The target is an ArsR/SmtB family metalloregulator transcription factor from an Omnitrophica bacterium.

Target sequence: MELKRLRQILKALGDDTRLRIINLLKTRRLTVKEIHSALKISQPAASKHLITLRLLKIVNDKREGNFIYYSLSKDPEIEKIISFIFEEFKNLPAFVNDREKLGFAPLR

Starting minibinder sequence: SDEVVKELAEIAKDPDNENRIDDVFDVLEKHYGGGDESMGKIMEAAFRSAEELDKELSGYSDELKEIIIKAVAMVFKNYGEEEKAEELLELLQ

Co-folded model of the target and the binder:
Amino acid sequence: MELKRLRQILKALGDDTRLRIINLLKTRRLTVKEIHSALKISQPAASKHLITLRLLKIVNDKREGNFIYYSLSKDPEIEKIISFIFEEFKNLPAFVNDREKLGFAPLR
Amino acid sequence: SDEVVKELAEIAKDPDNENRIDDVFDVLEKHYGGGDESMGKIMEAAFRSAEELDKELSGYSDELKEIIIKAVAMVFKNYGEEEKAEELLELLQ
């Protein structure tokens, strides 16, 4: 990985909404509708953040019928970065709240 | 208009501008409204193909289309997607 790409990834991760999107995508692949509804942001706003994540290849998309599904990249370097951040911080209240809106919240 | 073209041309000059796509759509929003929604549709079309981007831009003047296509292609190039950038630039034959 080149230094410019690492800087671009770190800049992208320095955004509350993009971190919340990545947290949701750790559970399963999601459509834009599922993401914007869970985060309570507009669909254009979610799409804009997903464009940045897609340009950096942090997420991939796959069209299935009339829907586009987003998933986290399987690139080992991206997986290591995401795991490093979310293994330690997965229980931040914002992340827990967002997962609860998708129905994947721990019941305790 | 000439002001929009001038502003977009200044953005396109900086090869190191990592936020170029945001700057382009900030200019479009300033002059035409609907920036985030327009950006989303333009970029989704560009990800699909040059043909889809051309269709999405059908409501823009030819001058503005050229500038948007150049700006979008430079964004892809900045993120290492050089083949995609070349595909989009073919619209400007």

All structures and binding outcomes here are computational predictions, and none has been measured.

The first variant carries F47L, which is predicted to diminish binding. Phe47, on binder helix 3, lies against the target's helical residues Ile51, Arg54 and Leu55. With leucine there, the binder has no reliable placement on the target, perhaps because this patch needs the broad face of a ring. The starting design remains the parent.

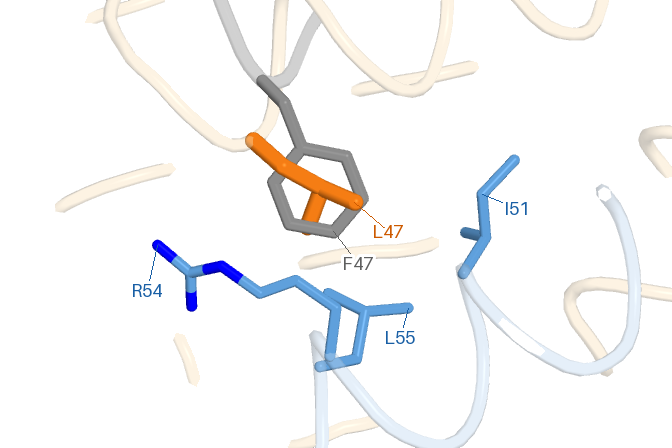
F47L beside the target's Ile51, Arg54 and Leu55, with the old side chain in gray, the new one in orange and target residues in blue. In every panel, a dashed line is a polar contact in that particular model; only those that persist from model to model count as bonds in the text.

In this binder, P15N/G40L boosts predicted binding. Gly40 in helix 3 only grazes the target's Ile51, whereas Leu40 reaches Pro44, Ser47, Lys48 and Ile51. Binder loop position 15 has no lasting contact as either residue, and the binder's Val75 leaves target Leu55. Filling empty space with a nonpolar side chain is a plausible source of the gain, although neither change is tested alone. Both carry forward.

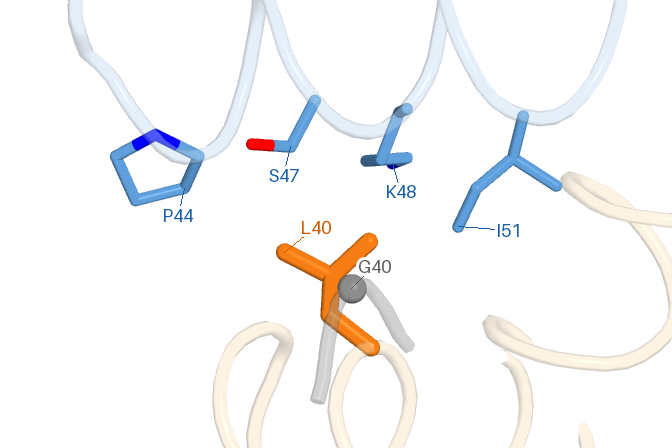
G40L with the target's Pro44, Ser47, Lys48 and Ile51.

Compared with the new parent, the N19F variant is predicted to bind better. Asn19, in a binder loop, brushes the target's Arg18, while Phe19 has no consistent partner on the target. Binder Val75 returns to target Leu55, but the contacts offer no direct explanation for the gain. This variant becomes the parent.

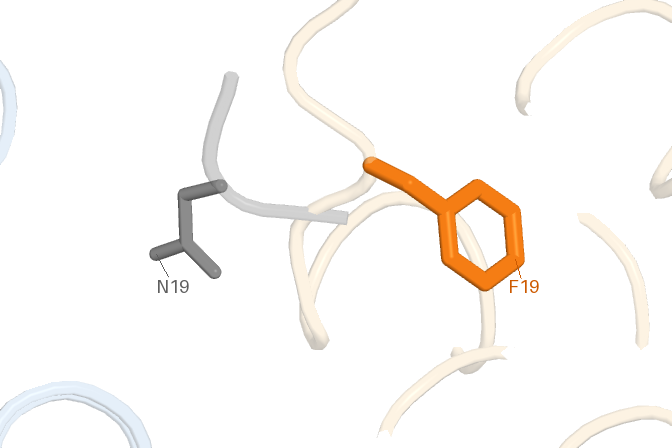
N19F, with the old binder laid onto the new pose and no target residue near enough to draw.

In modelled binding, the E18D variant is improved. In the parent, loop residue Glu18 rests against the target's Lys11, while Asp18 rests against Gln8. The shorter side chain keeps a negative charge near the target's basic Arg7 and Lys11 and may fit there more easily. E18D is kept.

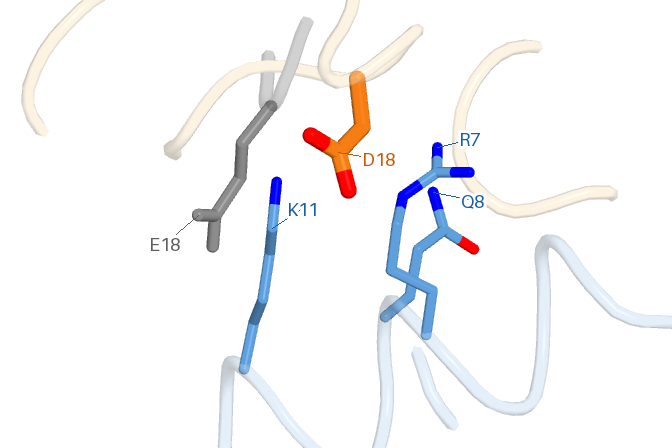
E18D with the target's Arg7, Gln8 and Lys11.

The F47L variant of this updated parent loses much of its predicted affinity. Leu47 still touches the target's Ile51, Arg54 and Leu55, but the binder's Glu44 gives up its salt bridge to Arg54, moving away from Asp61 and onto Ile51. Losses in both backgrounds suggest that leucine covers this patch less fully than the aromatic ring does. Phe47 stays.

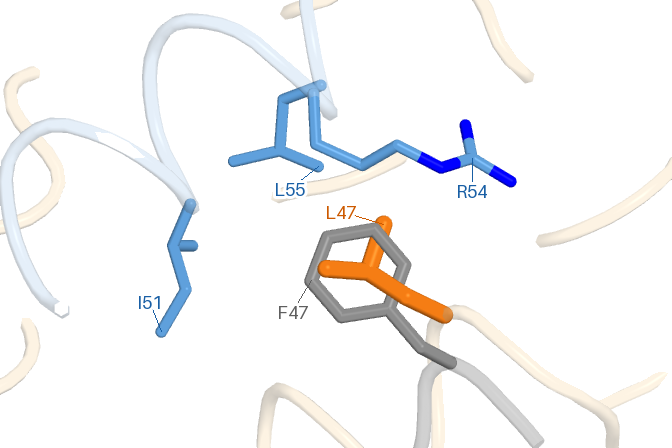
F47L in the updated parent, with the target's Ile51, Arg54 and Leu55.

Next is R48E/N78H, which sharply diminishes predicted binding. In the parent, Arg48 in helix 3 sits near the like-charged target Arg63, and Asn78 in helix 5 makes backbone hydrogen bonds with the target's Lys4 and Gln8. The variant docks differently, with Glu48 forming a salt bridge to target Lys48 and His78 lying on target Ile68. These new contacts apparently do not make up for the original arrangement, and neither change is kept.

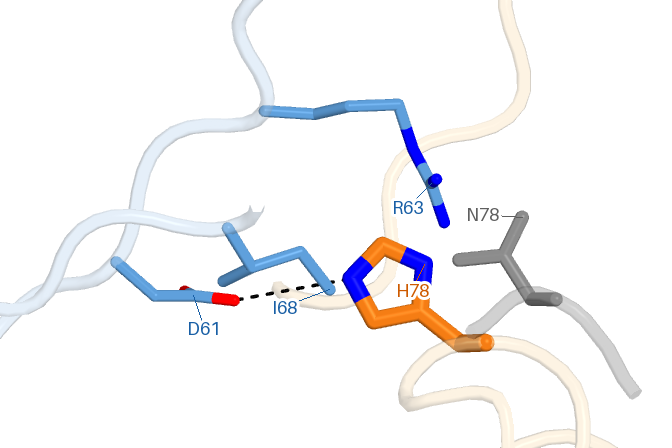
N78H near the target's Asp61, Arg63 and Ile68, with the old binder laid onto the new pose.

D16R/Y79F greatly reduces predicted binding. At binder loop position 16, a backbone hydrogen bond switches from the target's Arg7 to Lys11, and binder Asp18 gains a salt bridge to Arg7. In helix 5, Phe79 retains tyrosine's contacts with target Leu55 and Leu56 but loses Gln8. Either the positive charge added beside basic residues or the missing hydroxyl could be responsible. The parent stands.

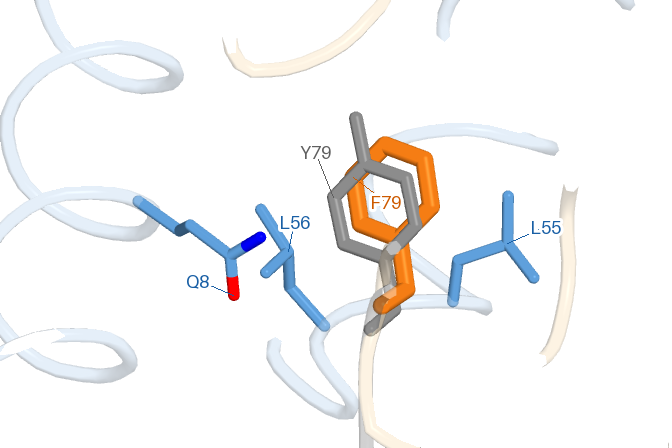
Y79F with the target's Gln8, Leu55 and Leu56.

Against the same parent, R48E alone is predicted to bind far worse. Replacing the binder's arginine with glutamate looks as though it should relieve repulsion from target Arg63, yet no dependable pose emerges. The contacts do not explain this, but the change is damaging even without N78H. Arg48 stays.

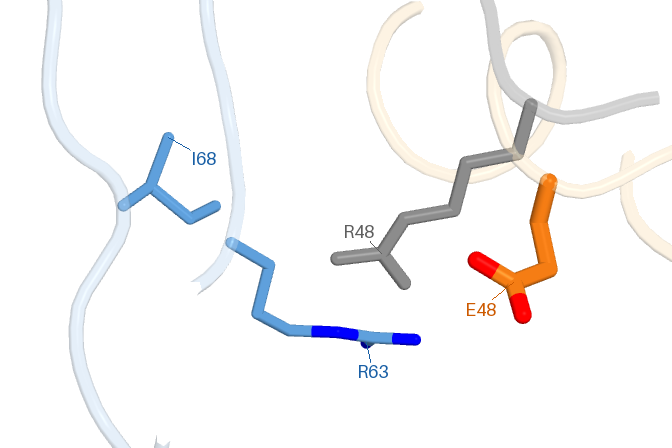
R48E near the target's Arg63 and Ile68, with the variant laid onto the parent's pose.

As modelled, binding of the D18H/Y79K variant is severely impaired. The parent's Asp18 and Tyr79 both touch the target's Gln8, and Tyr79 also covers Leu55 and Leu56. The variant finds no convincing placement, possibly because it removes an acid near basic residues and puts a charge on a nonpolar patch. It is dropped.

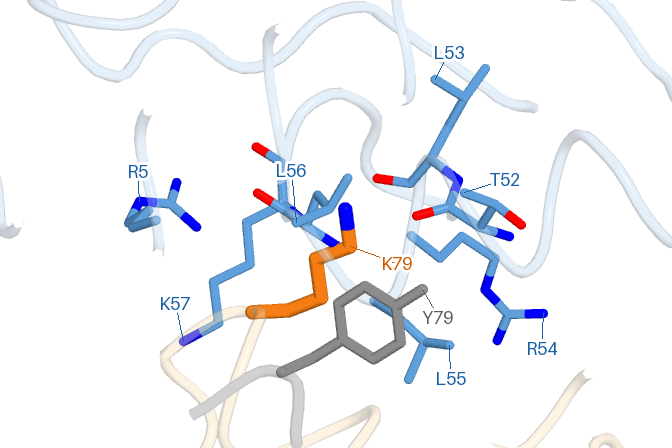
Y79K near the target's Arg54, Leu55, Leu56 and Lys57, with the variant laid onto the parent's pose.

The D18W/E44L variant suffers a large loss of predicted affinity. In the parent, Asp18 touches target Gln8, and Glu44 in helix 3 pairs with target Arg54 while lying close to the like-charged Asp61. With both acids replaced by hydrophobic residues, the binder's position becomes uncertain. These charged surroundings probably prefer polar partners, though the two effects cannot be separated. The parent is retained.

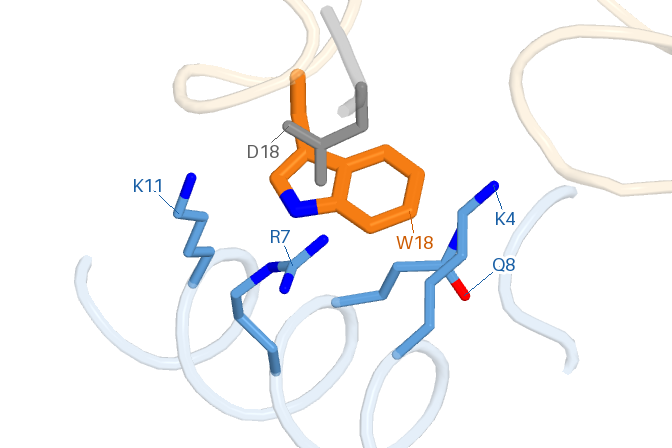
D18W with the target's Lys4, Arg7, Gln8 and Lys11.

With F47M/F76W, predicted binding is greatly diminished. Met47 keeps the target's Ile51 and Arg54 and adds a backbone hydrogen bond with Arg54, but no longer reaches Leu55. In helix 5, Trp76 touches Leu55 just as Phe76 does. Elsewhere, binder Met43 loses Ile51, Glu44 loses its salt bridge and Asp18 gains contact with Lys11. The result fits a need for the ring at position 47, although the bulkier tryptophan may contribute. Both changes are discarded.

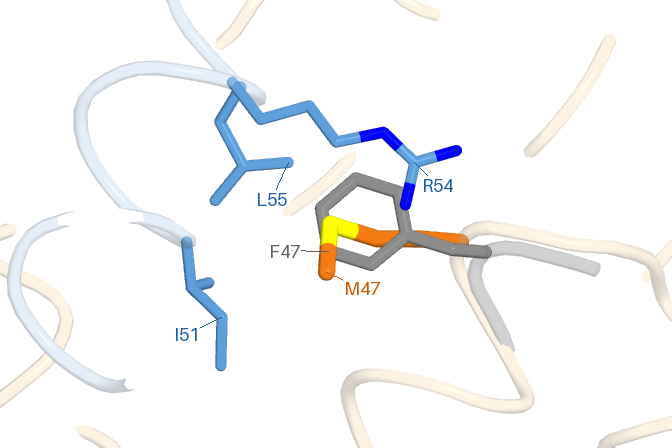
F47M with the target's Ile51, Arg54 and Leu55.

On its own, Y79K strongly reduces predicted binding. Lys79 still lies along the target's Leu55 and Leu56 but loses Gln8, while binder Leu40 gains contact with Ile51. A flexible, charged chain is probably a poor cover for these leucines, and like phenylalanine it lacks tyrosine's contact with Gln8. Tyr79 stays.

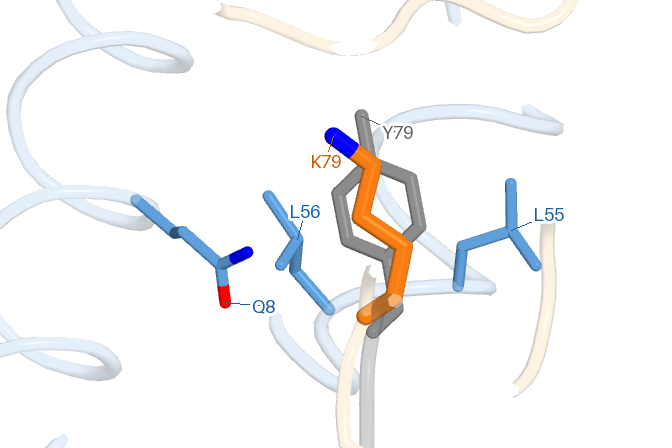
Y79K with the target's Gln8, Leu55 and Leu56.

The Y79S variant is also expected to bind far worse than the parent. Ser79 touches only the target's Leu55, and the binder shifts. Its Asp16 loses the backbone hydrogen bond with Arg7, its Asp22 loses a salt bridge to target Lys48, and its Arg48 moves away from Arg63. A hydroxyl without the ring seems too short to hold this end of the interface. The parent is unchanged.

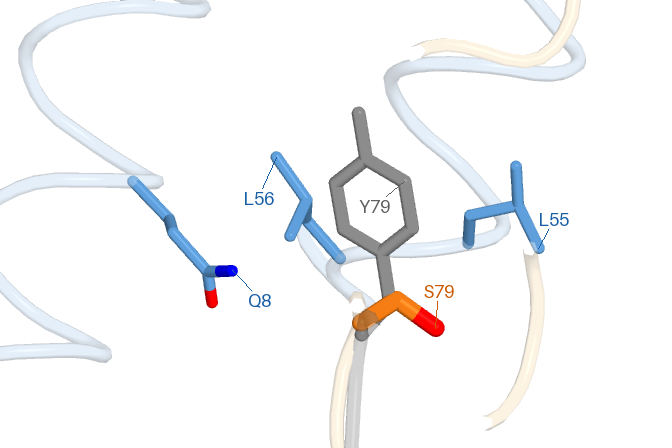
Y79S with the target's Gln8, Leu55 and Leu56.

In predicted binding, the E44A variant is impaired. Ala44 has no persistent target contact, so the salt bridge to Arg54 disappears along with the unfavorable approach to Asp61. Losing a polar partner for Arg54 seems to cost more than removing the repulsion gains. E44A is not kept.

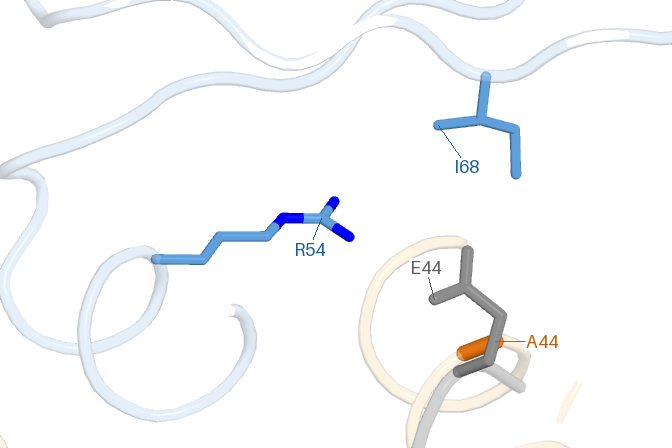
E44A with the target's Arg54 and Ile68.

The D22N/N78R variant loses predicted affinity by a wide margin. In helix 2, Asn22 only skims the target's Lys48, where Asp22 forms a salt bridge. Arg78 just reaches Gln8, without the parent's backbone hydrogen bonds to Lys4 and Gln8, and binder Val75 loses Leu55. Both sites give up polar contacts and become more positive against a basic surface, so either could account for the loss. Neither change carries forward.

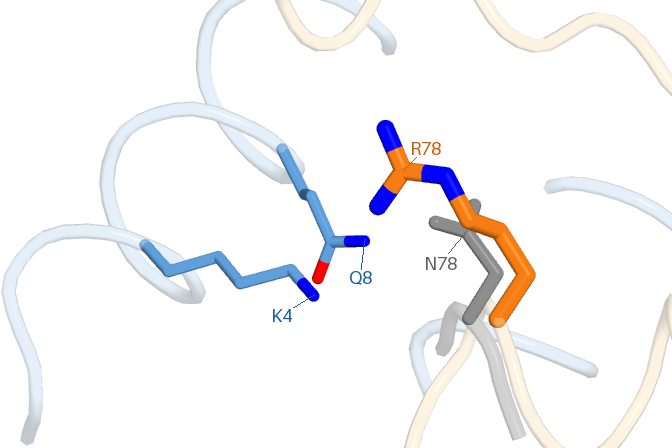
N78R with the target's Lys4 and Gln8.

Here M43F/E44N is examined, and predicted binding is enhanced. In helix 3, Phe43 lies on the target's Ile51, as Met43 does. Asn44 replaces the salt bridge to Arg54 with a hydrogen bond and brings no negative charge near Asp61. Elsewhere, binder Asn15 gains hydrogen bonding to Lys11, Asp18 gains a salt bridge to Arg7, and Leu40 leaves target Lys48. Unlike alanine, asparagine may relieve the repulsion while still serving Arg54, but the ring at position 43 could matter as much. Both changes are kept.

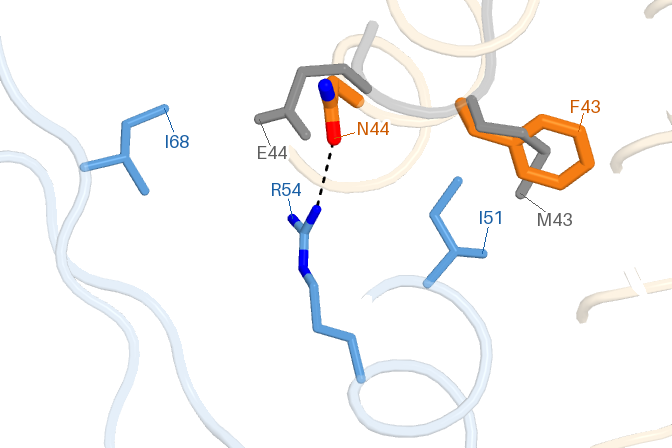
M43F/E44N with the target's Ile51, Arg54 and Ile68.

This variant is the best design overall, carrying P15N/E18D/N19F/G40L/M43F/E44N. It has a confidently modelled interface and is predicted to bind far better than the starting design.

Final sequence: SDEVVKELAEIAKDNDNDFRIDDVFDVLEKHYGGGDESMLKIFNAAFRSAEELDKELSGYSDELKEIIIKAVAMVFKNYGEEEKAEELLELLQ

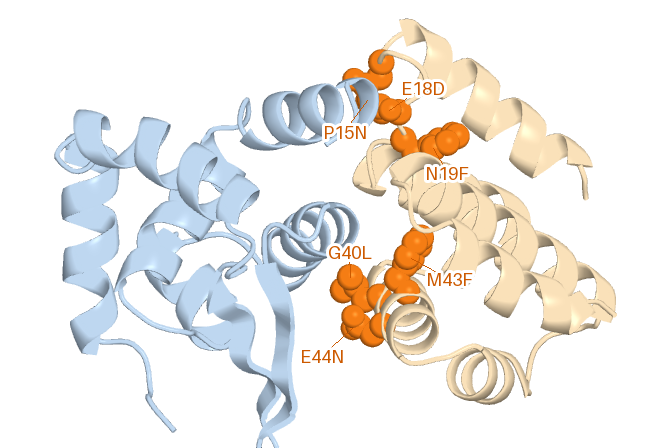
The final complex, with the target in pale blue, the binder in pale orange and side chains that differ from the start as orange spheres.

The predictions favor a binder that covers the target's Ile51, Leu55 and Leu56 with large nonpolar side chains. The clearest requirements are Phe47, across Ile51, Arg54 and Leu55, and Tyr79, spanning Gln8, Leu55 and Leu56. Binder residues Ile21, Phe25, Phe43, Val75 and Phe76 complete this cover, and Leu40 extends it to the target's Pro44 and Ser47. Phe19 is favored too, without an evident contact.

Around that patch, the models favor acidic or neutral polar partners for the target's basic residues. Binder Asn15, Asp16 and Asp18 serve Arg7 and Lys11, Asp22 and Asp36 pair with Lys48, and Glu81 pairs with Lys57. Asn44 hydrogen bonds to Arg54, and Asn78 to Lys4 and Gln8.

The predictions argue against giving up the rings at binder positions 47 and 79, leaving Arg54 without a polar partner, or reversing the charge of binder Arg48 despite its closeness to target Arg63. Removing the acids at binder positions 16, 18 and 22, or replacing Asn78, also looks unfavorable, though that evidence comes only from paired changes.